# Shaping a minibinder for an Exiguobacterium DUF2716 protein

Target, a DUF2716 domain-containing protein: MKPWSWIPMTQAEDKKIWHVIDQQFQFAPSTTVFPSYHAPSPFITYEVDYEKREEIEQMLKRILTDLTVEGKRVMALDWNHQGYWIDPRRPFLRNEEGDWMIPAVPDGDYSFFIASDFRWGYLGHPWEGSITLFGEDMISAFQGTEIFMNEIRRG

Starting binder, 69 residues: KSRRERIIVMIEYLLEKMVKKVRRFNRKLYDYIHHHEYSADEIINEYRPLVNYLTNAIEIIIRLLKQLQ

Modelled complex:
């Protein structure tokens, strides 16, 4: 077994977690109608700056580490694909293309990084080209970084 | 950076990721055919989401291109 941070979710865990996401976020994937989910307040949605994709990735890893108590895991989700539990304090495995198992910058799939208790999250929308941050801790952590992205909406 | 420039960069990113996803599938298909890795069901379960993804990505790219005029 590879000792990296990405621990595959069981099918039962994945199904249970997506059931919660469907109900609480009213997840409604779309290529034409945005947004596709209702994040809990407070939230801010930013337009992704794809030129900053490497900076966004490193920022996300740092924030996940800062917001997650040692011994706790984060949910890393990819709609309709294998989801993972992450220990953000361990090295992140990259696939053959040099990418994370679940991308920080949405590349055509809904990529979510959510606290195991749903208190905060990072939601990637591939078709809007946006990232929604919810929860005070996540929002404050991101706003403390040097990364600037255009705000689309907040609530 | 202008809205036009941001749209171009997003298109380039999507195209790059489309190529990567197709190449990944082609490697799995090659391994299935020549190395007897994976089952037919595993290949089909990779293929169907790939086609849906490509269709969606192409539709989005066309829409983005129309915004450039």
């Amino acid at each position: 077994m590879k000792p990296w941070s990405w621990i595959p979710m069981t099918q039962a865990e994945d199904k249970k977690i997506w059931h919660v996401i469907d109900q609480q976020f009213q997840f409604a994937p779309s290529t034409t109608v945005f947004p596709s989910y209702h994040a809990p307040s407070p939230f801010i949605t930013y337009e992704v700056d794809y030129e900053k994709r490497e900076e966004i990735e490193q920022m996300l890893k740092r924030i996940l580490t800062d917001l997650t108590v040692e011994g706790k895991r984060v949910m890393a989700l990819d709609w309709n694909h294998q989801g993972y539990w992450i220990d953000p304090r361990r090295p992140f495995l990259r696939n053959e293309e040099g990418d994370w198992m679940i991308p920080a910058v949405p590349d055509g799939d809904y990529s979510f990084f959510i606290a195991s208790d749903f208190r905060w999250g990072y939601l990637g929308h591939p078709w809007e080209g946006s990232i929604t941050l919810f929860g005070e801790d996540m929002i404050s952590a991101f706003q403390g970084t040097e990364i600037f992205m255009n705000e689309i909406r907040r609530g | 950076k202008s809205r036009r420039e941001r749209i171009i960069v997003m298109i380039e990113y999507l195209l790059e990721k489309m190529v990567k996803k197709v190449r990944r599938f082609n490697r799995k298909l090659y391994d299935y055919i020549h190395h007897h890795e994976y089952s037919a069901d595993e290949i089909i379960n990779e293929y169907r989401p790939l086609v849906n993804y490509l269709t969606n990505a192409i539709e989005i790219i066309i829409r983005l291109l129309k915004q450039l005029q």

The site is mostly loops, with many acidic residues. The binder's helix 1 runs past target Y50, D107 and the E96–D99 stretch, while helix 2 faces target G108, W127 and T31. Plausible as they may seem, all structures and binding effects here are computed, not measured.

Each mutant changes the binder and is compared with its parent, the best design so far.

## Contacts along both helices

On helix 1, L14 grazes target D107, and R27 forms salt bridges with target E96 and E97. What is the expected binding outcome of L14→N + R27→D?

Result: Probably much diminished binding, with no reliable pose. Charge repulsion at 27 or lost hydrophobic packing at 14 could be responsible.

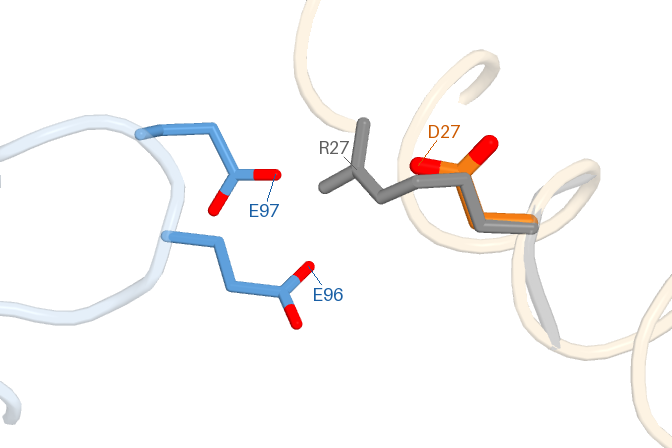
R27→D, overlaid on the parent's pose near target E96 and E97, with the old side chain gray, the new one orange and target residues blue. Throughout, dashed lines are the polar contacts of just the one model drawn; the discussion ignores those that don't recur across predictions.

E16 on helix 1 pairs with target R53, and P49 on helix 2 brushes target H81. Is E16→D + P49→D predicted to bind more strongly or more weakly than the parent?

Result: Far more weakly, and its placement is uncertain. D16 may fall short of the arginine, or D49 may be repelled by nearby acids.

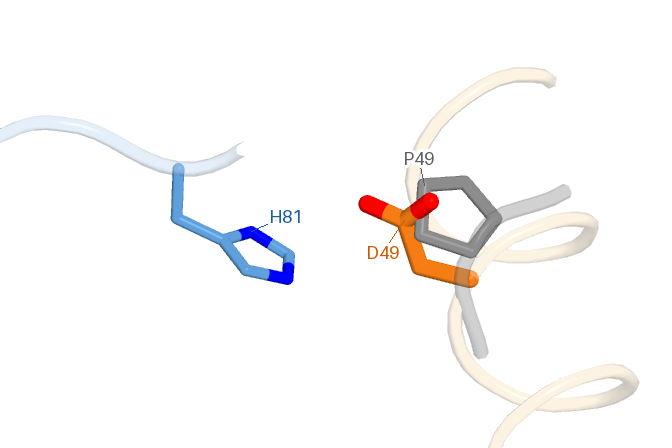
P49→D beside target H81.

V9 on helix 1 rests against target Y50 and E51. Would V9→F be expected to help or hurt the interaction?

Result: Hurt, badly. No convincing complex emerges, perhaps because the ring is too large for this spot.

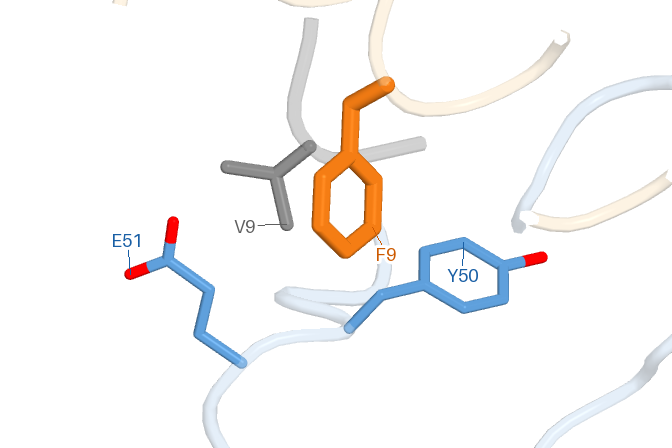
V9→F beside target Y50 and E51.

N56 on helix 2 lies against target T31 and W127. What is the predicted impact of N56→F on binding strength?

Result: It drops sharply, leaving no dependable pose. Phenylalanine may crowd a space that suits a small polar group.

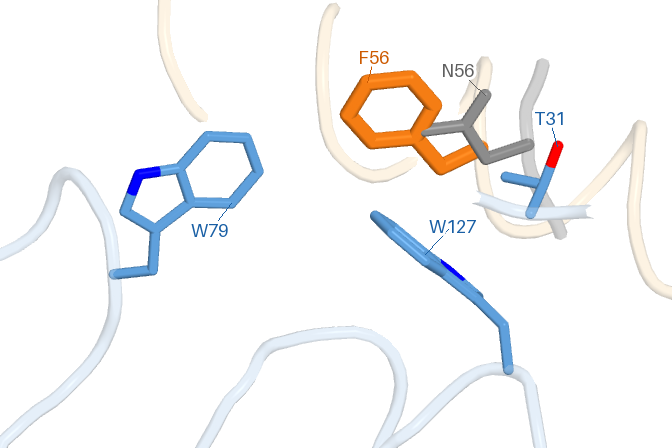
N56→F among target T31, W79 and W127.

## Around target D107 and H81

K17 on helix 1 pairs with target D99 and touches D107. Y53 on helix 2 hydrogen-bonds to the target's D107 backbone and leans on G108 and W127. If K17→H + Y53→H were made, would you predict a stronger or weaker binder?

Result: Stronger, so this becomes the parent. Both histidines touch and hydrogen-bond to target D107, and binder L14 settles against it, though several salt bridges disappear. A closer fit around D107 may explain the gain, which cannot be assigned to either change alone.

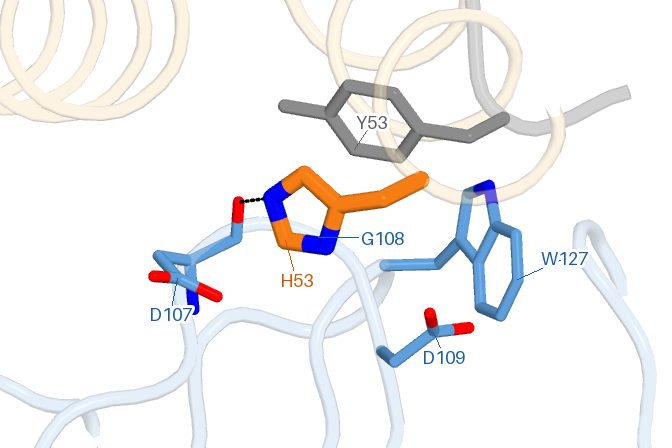
Y53→H with target D107, G108, D109 and W127.

Binder P49 now sits against target H81. What binding outcome is expected from P49→Y?

Result: Probably improved binding, and the change is kept. Y49 packs against target H81 and D109 and hydrogen-bonds to D78 and D109, while binder E46 gains a hydrogen bond to H81. Tyrosine seems to supply both reach and a donor for these acids, and removing proline may steady the helix.

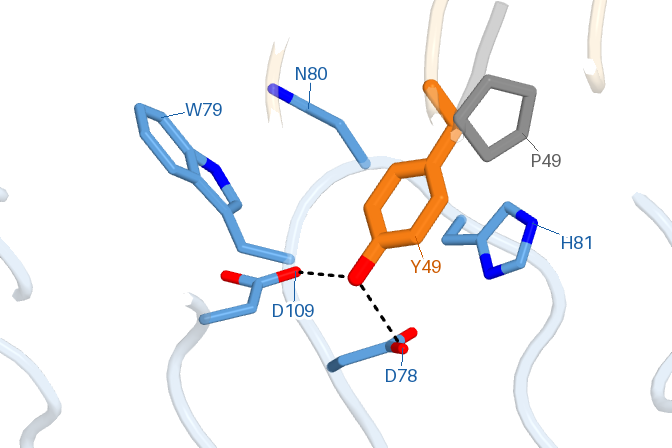
P49→Y with target D78, H81 and D109.

A57 on helix 2 only skims target D107. Is A57→H a stronger or weaker binder in the prediction?

Result: Weaker. H57 hydrogen-bonds to the target backbone at D107 and G108, but binder H53, N56 and I60 each give up contact. The added bulk may dislodge its neighbours.

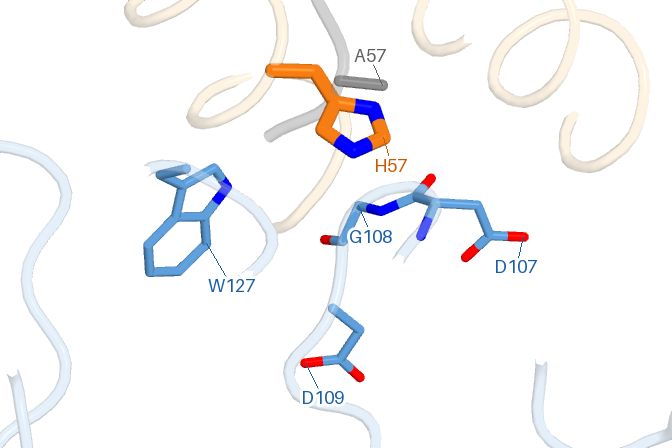
A57→H with target D107, G108 and W127.

Binder L14 lies against target D107. Should we expect L14→E to help or hurt?

Result: Hurt, severely, with no trustworthy pose. Glutamate likely repels the aspartate while sacrificing hydrophobic packing.

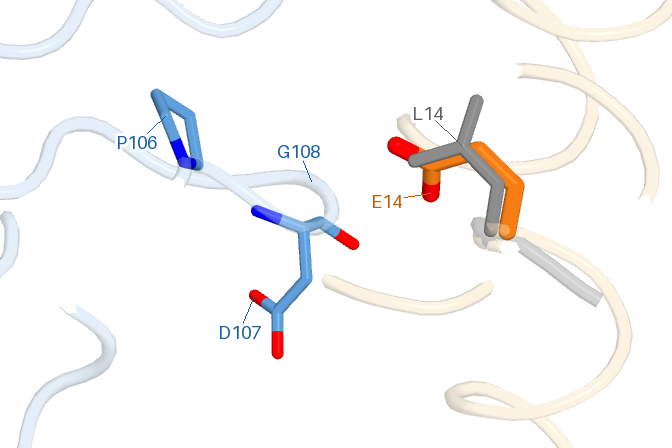
L14→E, overlaid on the parent's pose near target P106, D107 and G108.

Binder H17 touches and hydrogen-bonds to target D107. How does H17→Y affect computed binding strength?

Result: It falls steeply. Y17 still touches D107, but its hydrogen bond moves to target D99, and binder H53 no longer packs against D107. The longer ring may upset the fit around this loop.

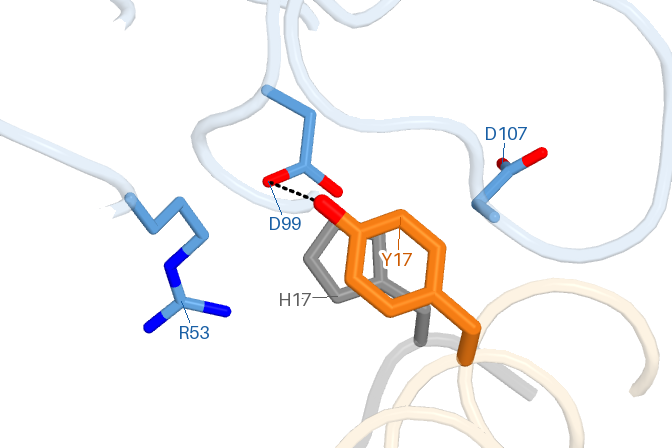
H17→Y with target R53, D99 and D107.

On helix 1, K21 forms a salt bridge with target D107, and R24 rests on target N95 and M101. With K21→E + R24→Y, would you call the modelled binder stronger or weaker?

Result: Much weaker, with no settled pose. Placing an acid opposite D107 is a plausible cause, though the tyrosine may contribute.

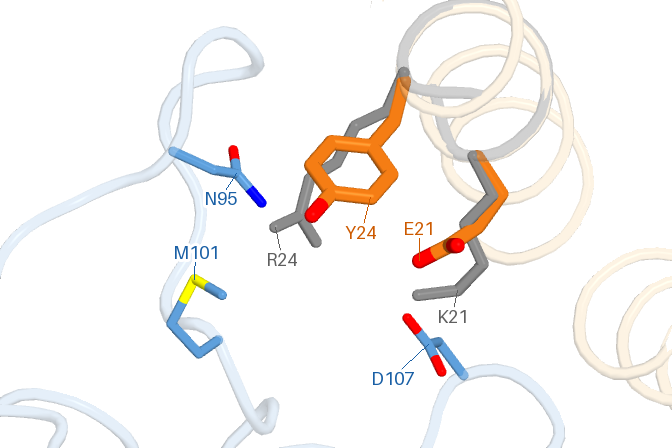
K21→E + R24→Y, overlaid on the parent's pose near target N95, M101 and D107.

## The target's Y50 patch and D107 loop

Binder V9 still contacts target Y50 and E51. What is the expected outcome of V9→I?

Result: Probably unchanged binding, so the parent stays. I9 keeps the same partners, and new hydrogen bonds on helix 2 bring no clear benefit. The spot apparently accepts a slightly larger branched side chain, though not phenylalanine.

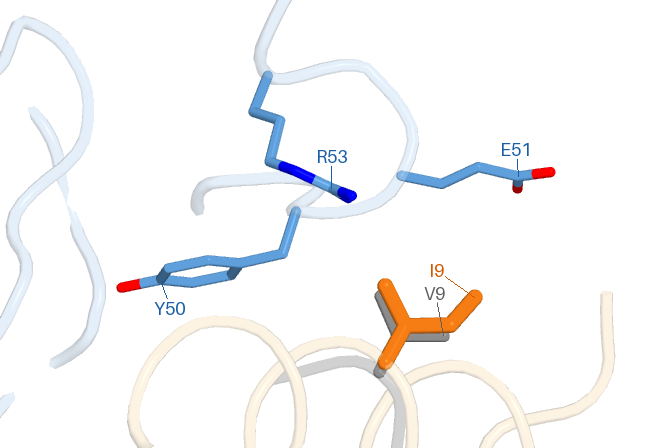
V9→I with target Y50, E51 and R53.

Binder H53 hydrogen-bonds to target D107 and packs against D107 and G108. Is H53→L predicted to be stronger or weaker than the parent?

Result: Stronger, and it is carried forward. L53 touches only G108, while binder K21 gains packing with target D107 and binder N56 with target T31. The histidine's hydrogen bonds appear dispensable, and leucine may fit better over the glycine or stabilize the helix.

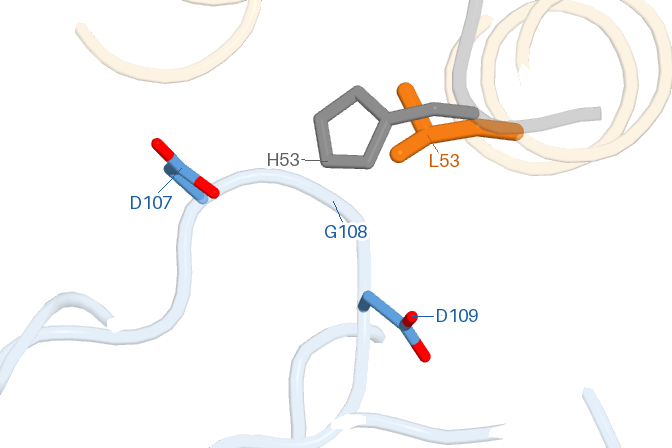
H53→L with target D107, G108 and D109.

K1, in the binder's opening loop, pairs with target E51. Y13 on helix 1 nestles among target Y50, R53, V105 and D107, hydrogen-bonding to the V105 backbone. Would K1→D + Y13→W help or hurt predicted binding?

Result: Hurt. D1 has no lasting contact. W13 keeps its packing partners but bonds to the target's P106 backbone instead, and binder L14 leaves D107. The lost salt bridge, the larger ring or both could account for it.

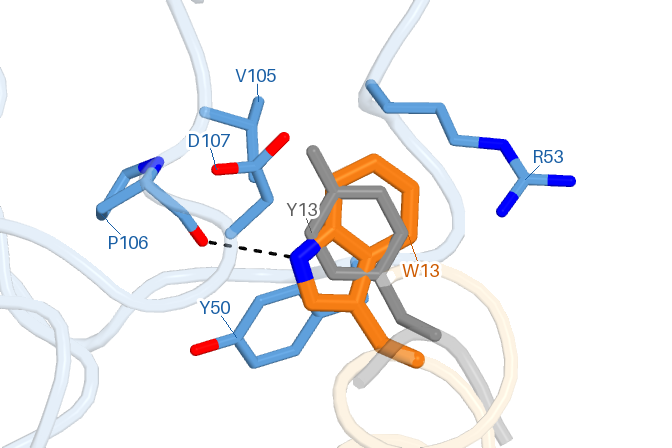
Y13→W with target Y50, R53, V105, P106 and D107.

Binder K21 both touches target D107 and forms a salt bridge with it. What does K21→I do to modelled binding strength?

Result: It decreases greatly. I21 makes no steady contact, and a new salt bridge from binder R23 to target E97 does not compensate. A long, positive side chain seems important here.

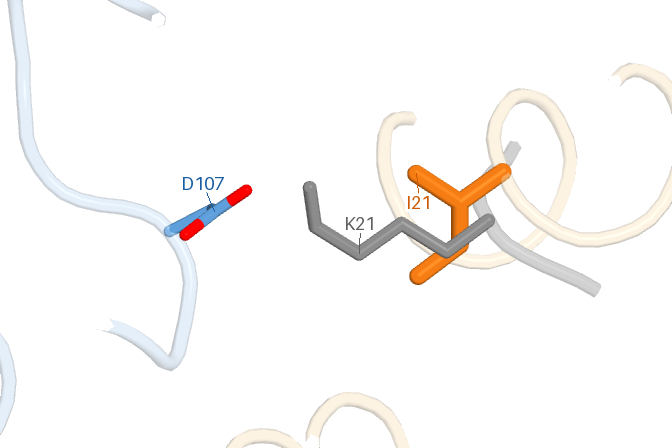
K21→I beside target D107.

## From target H81 across to N95

Binder Y49 lies against target H81 and D109 and hydrogen-bonds to D109. If Y49→L were made, would you expect a stronger or weaker binder?

Result: Weaker. L49 touches target N80 and H81 but loses D109, and binder E46 lets go of H81. Hydrophobic bulk alone apparently cannot replace the ring and its hydroxyl.

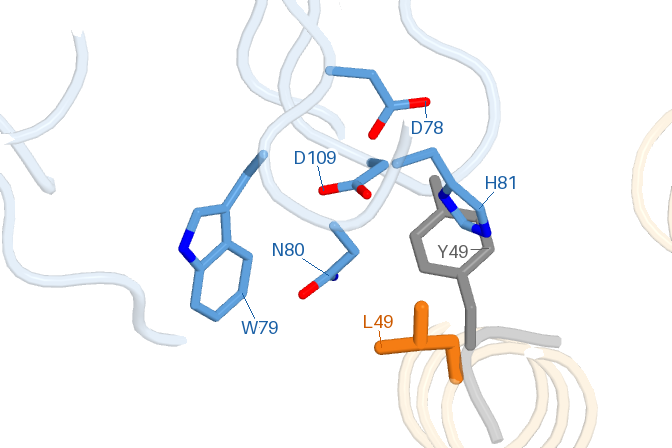
Y49→L with target N80, H81 and D109.

Binder Y13 spans target Y50, R53, V105 and D107. What binding outcome is predicted for Y13→A?

Result: Probably far poorer binding. A13 reaches only Y50, and the backbone hydrogen bond to V105 is gone. Binder K21 and L53 also lose their hold on target D107 and G108, suggesting that the tyrosine anchors the wider interface.

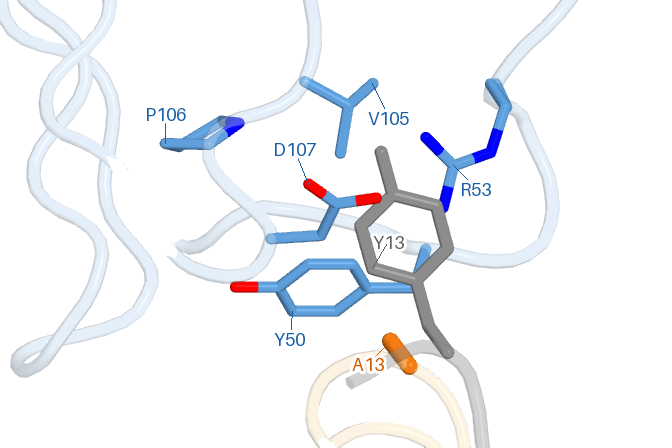
Y13→A with target Y50, R53, V105 and D107.

M10 on helix 1 packs against target Y50. Is M10→L computed to be a stronger or weaker binder?

Result: Weaker. L10 still touches Y50, and the contacts do not explain the decline.

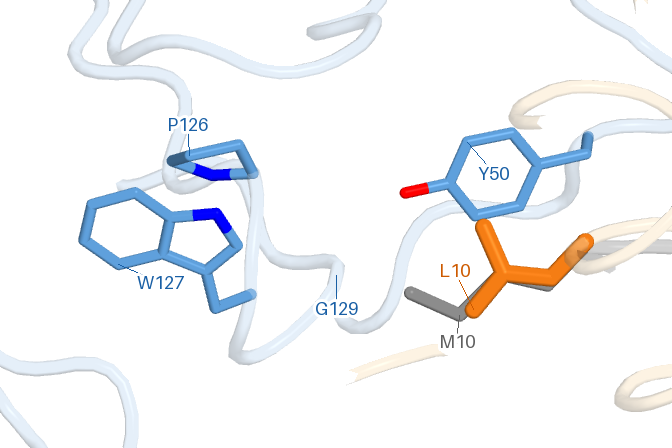
M10→L with target Y50, P126, W127 and G129.

Binder R24 now only brushes target N95, E97 and M101. Would R24→Y alone be expected to help or hurt?

Result: Hurt, though less than when combined with K21→E. Y24 settles on N95, but binder K21 and N56 lose packing against target D107 and T31. Arginine's charge may be useful near this acidic loop even without close contact.

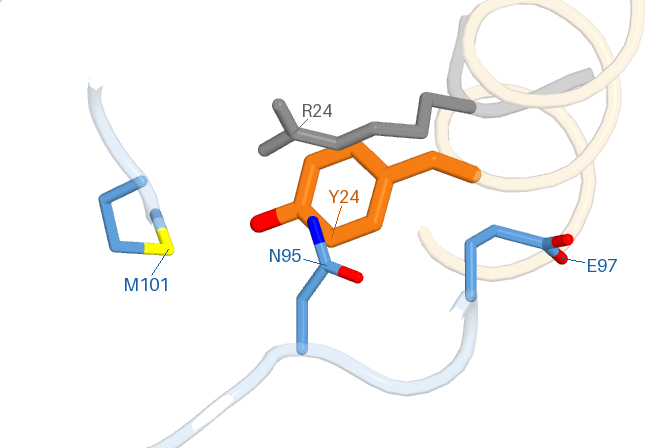
R24→Y with target N95, E97 and M101.

## What the target wants

The best design carries K17→H + P49→Y + Y53→L, the last by way of histidine. It has a confidently modelled interface and is predicted to bind far better than the starting design.

Final binder: KSRRERIIVMIEYLLEHMVKKVRRFNRKLYDYIHHHEYSADEIINEYRYLVNLLTNAIEIIIRLLKQLQ

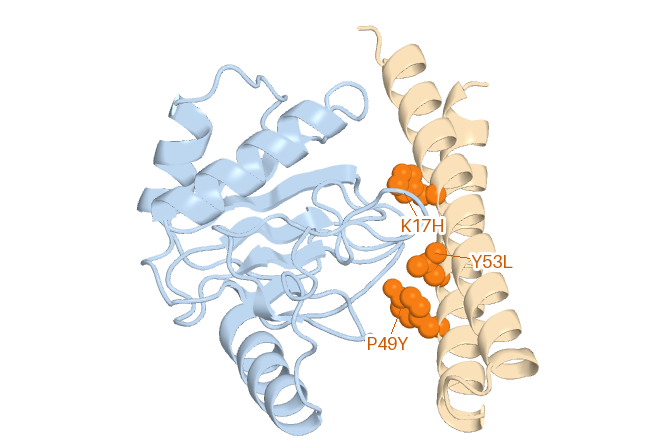
The final complex, with the target pale blue, the binder pale orange and side chains that differ from the start as orange spheres.

On helix 1, the predictions favor tyrosine at 13 as an anchor between target Y50 and V105, flanked by valine or isoleucine at 9 and methionine at 10. Around target D107, they favor leucine at 14, histidine over tyrosine at 17, and lysine at 21. Arginine is preferred to tyrosine at 24. The best design also keeps salt bridges from binder K1, R6, K20 and R27, though none was tested alone.

On helix 2, they favor tyrosine at 49, reaching target H81 and D109, and leucine at 53 over target G108. Small residues suit 56 and 57, near target W127 and the D107 loop.

The predictions argue against acids facing the target's acidic loops, bulky rings at 9, 56 or 57, and removing the ring at 13 or the charge at 21. They favor added hydrogen bonds only when the surrounding fit is preserved.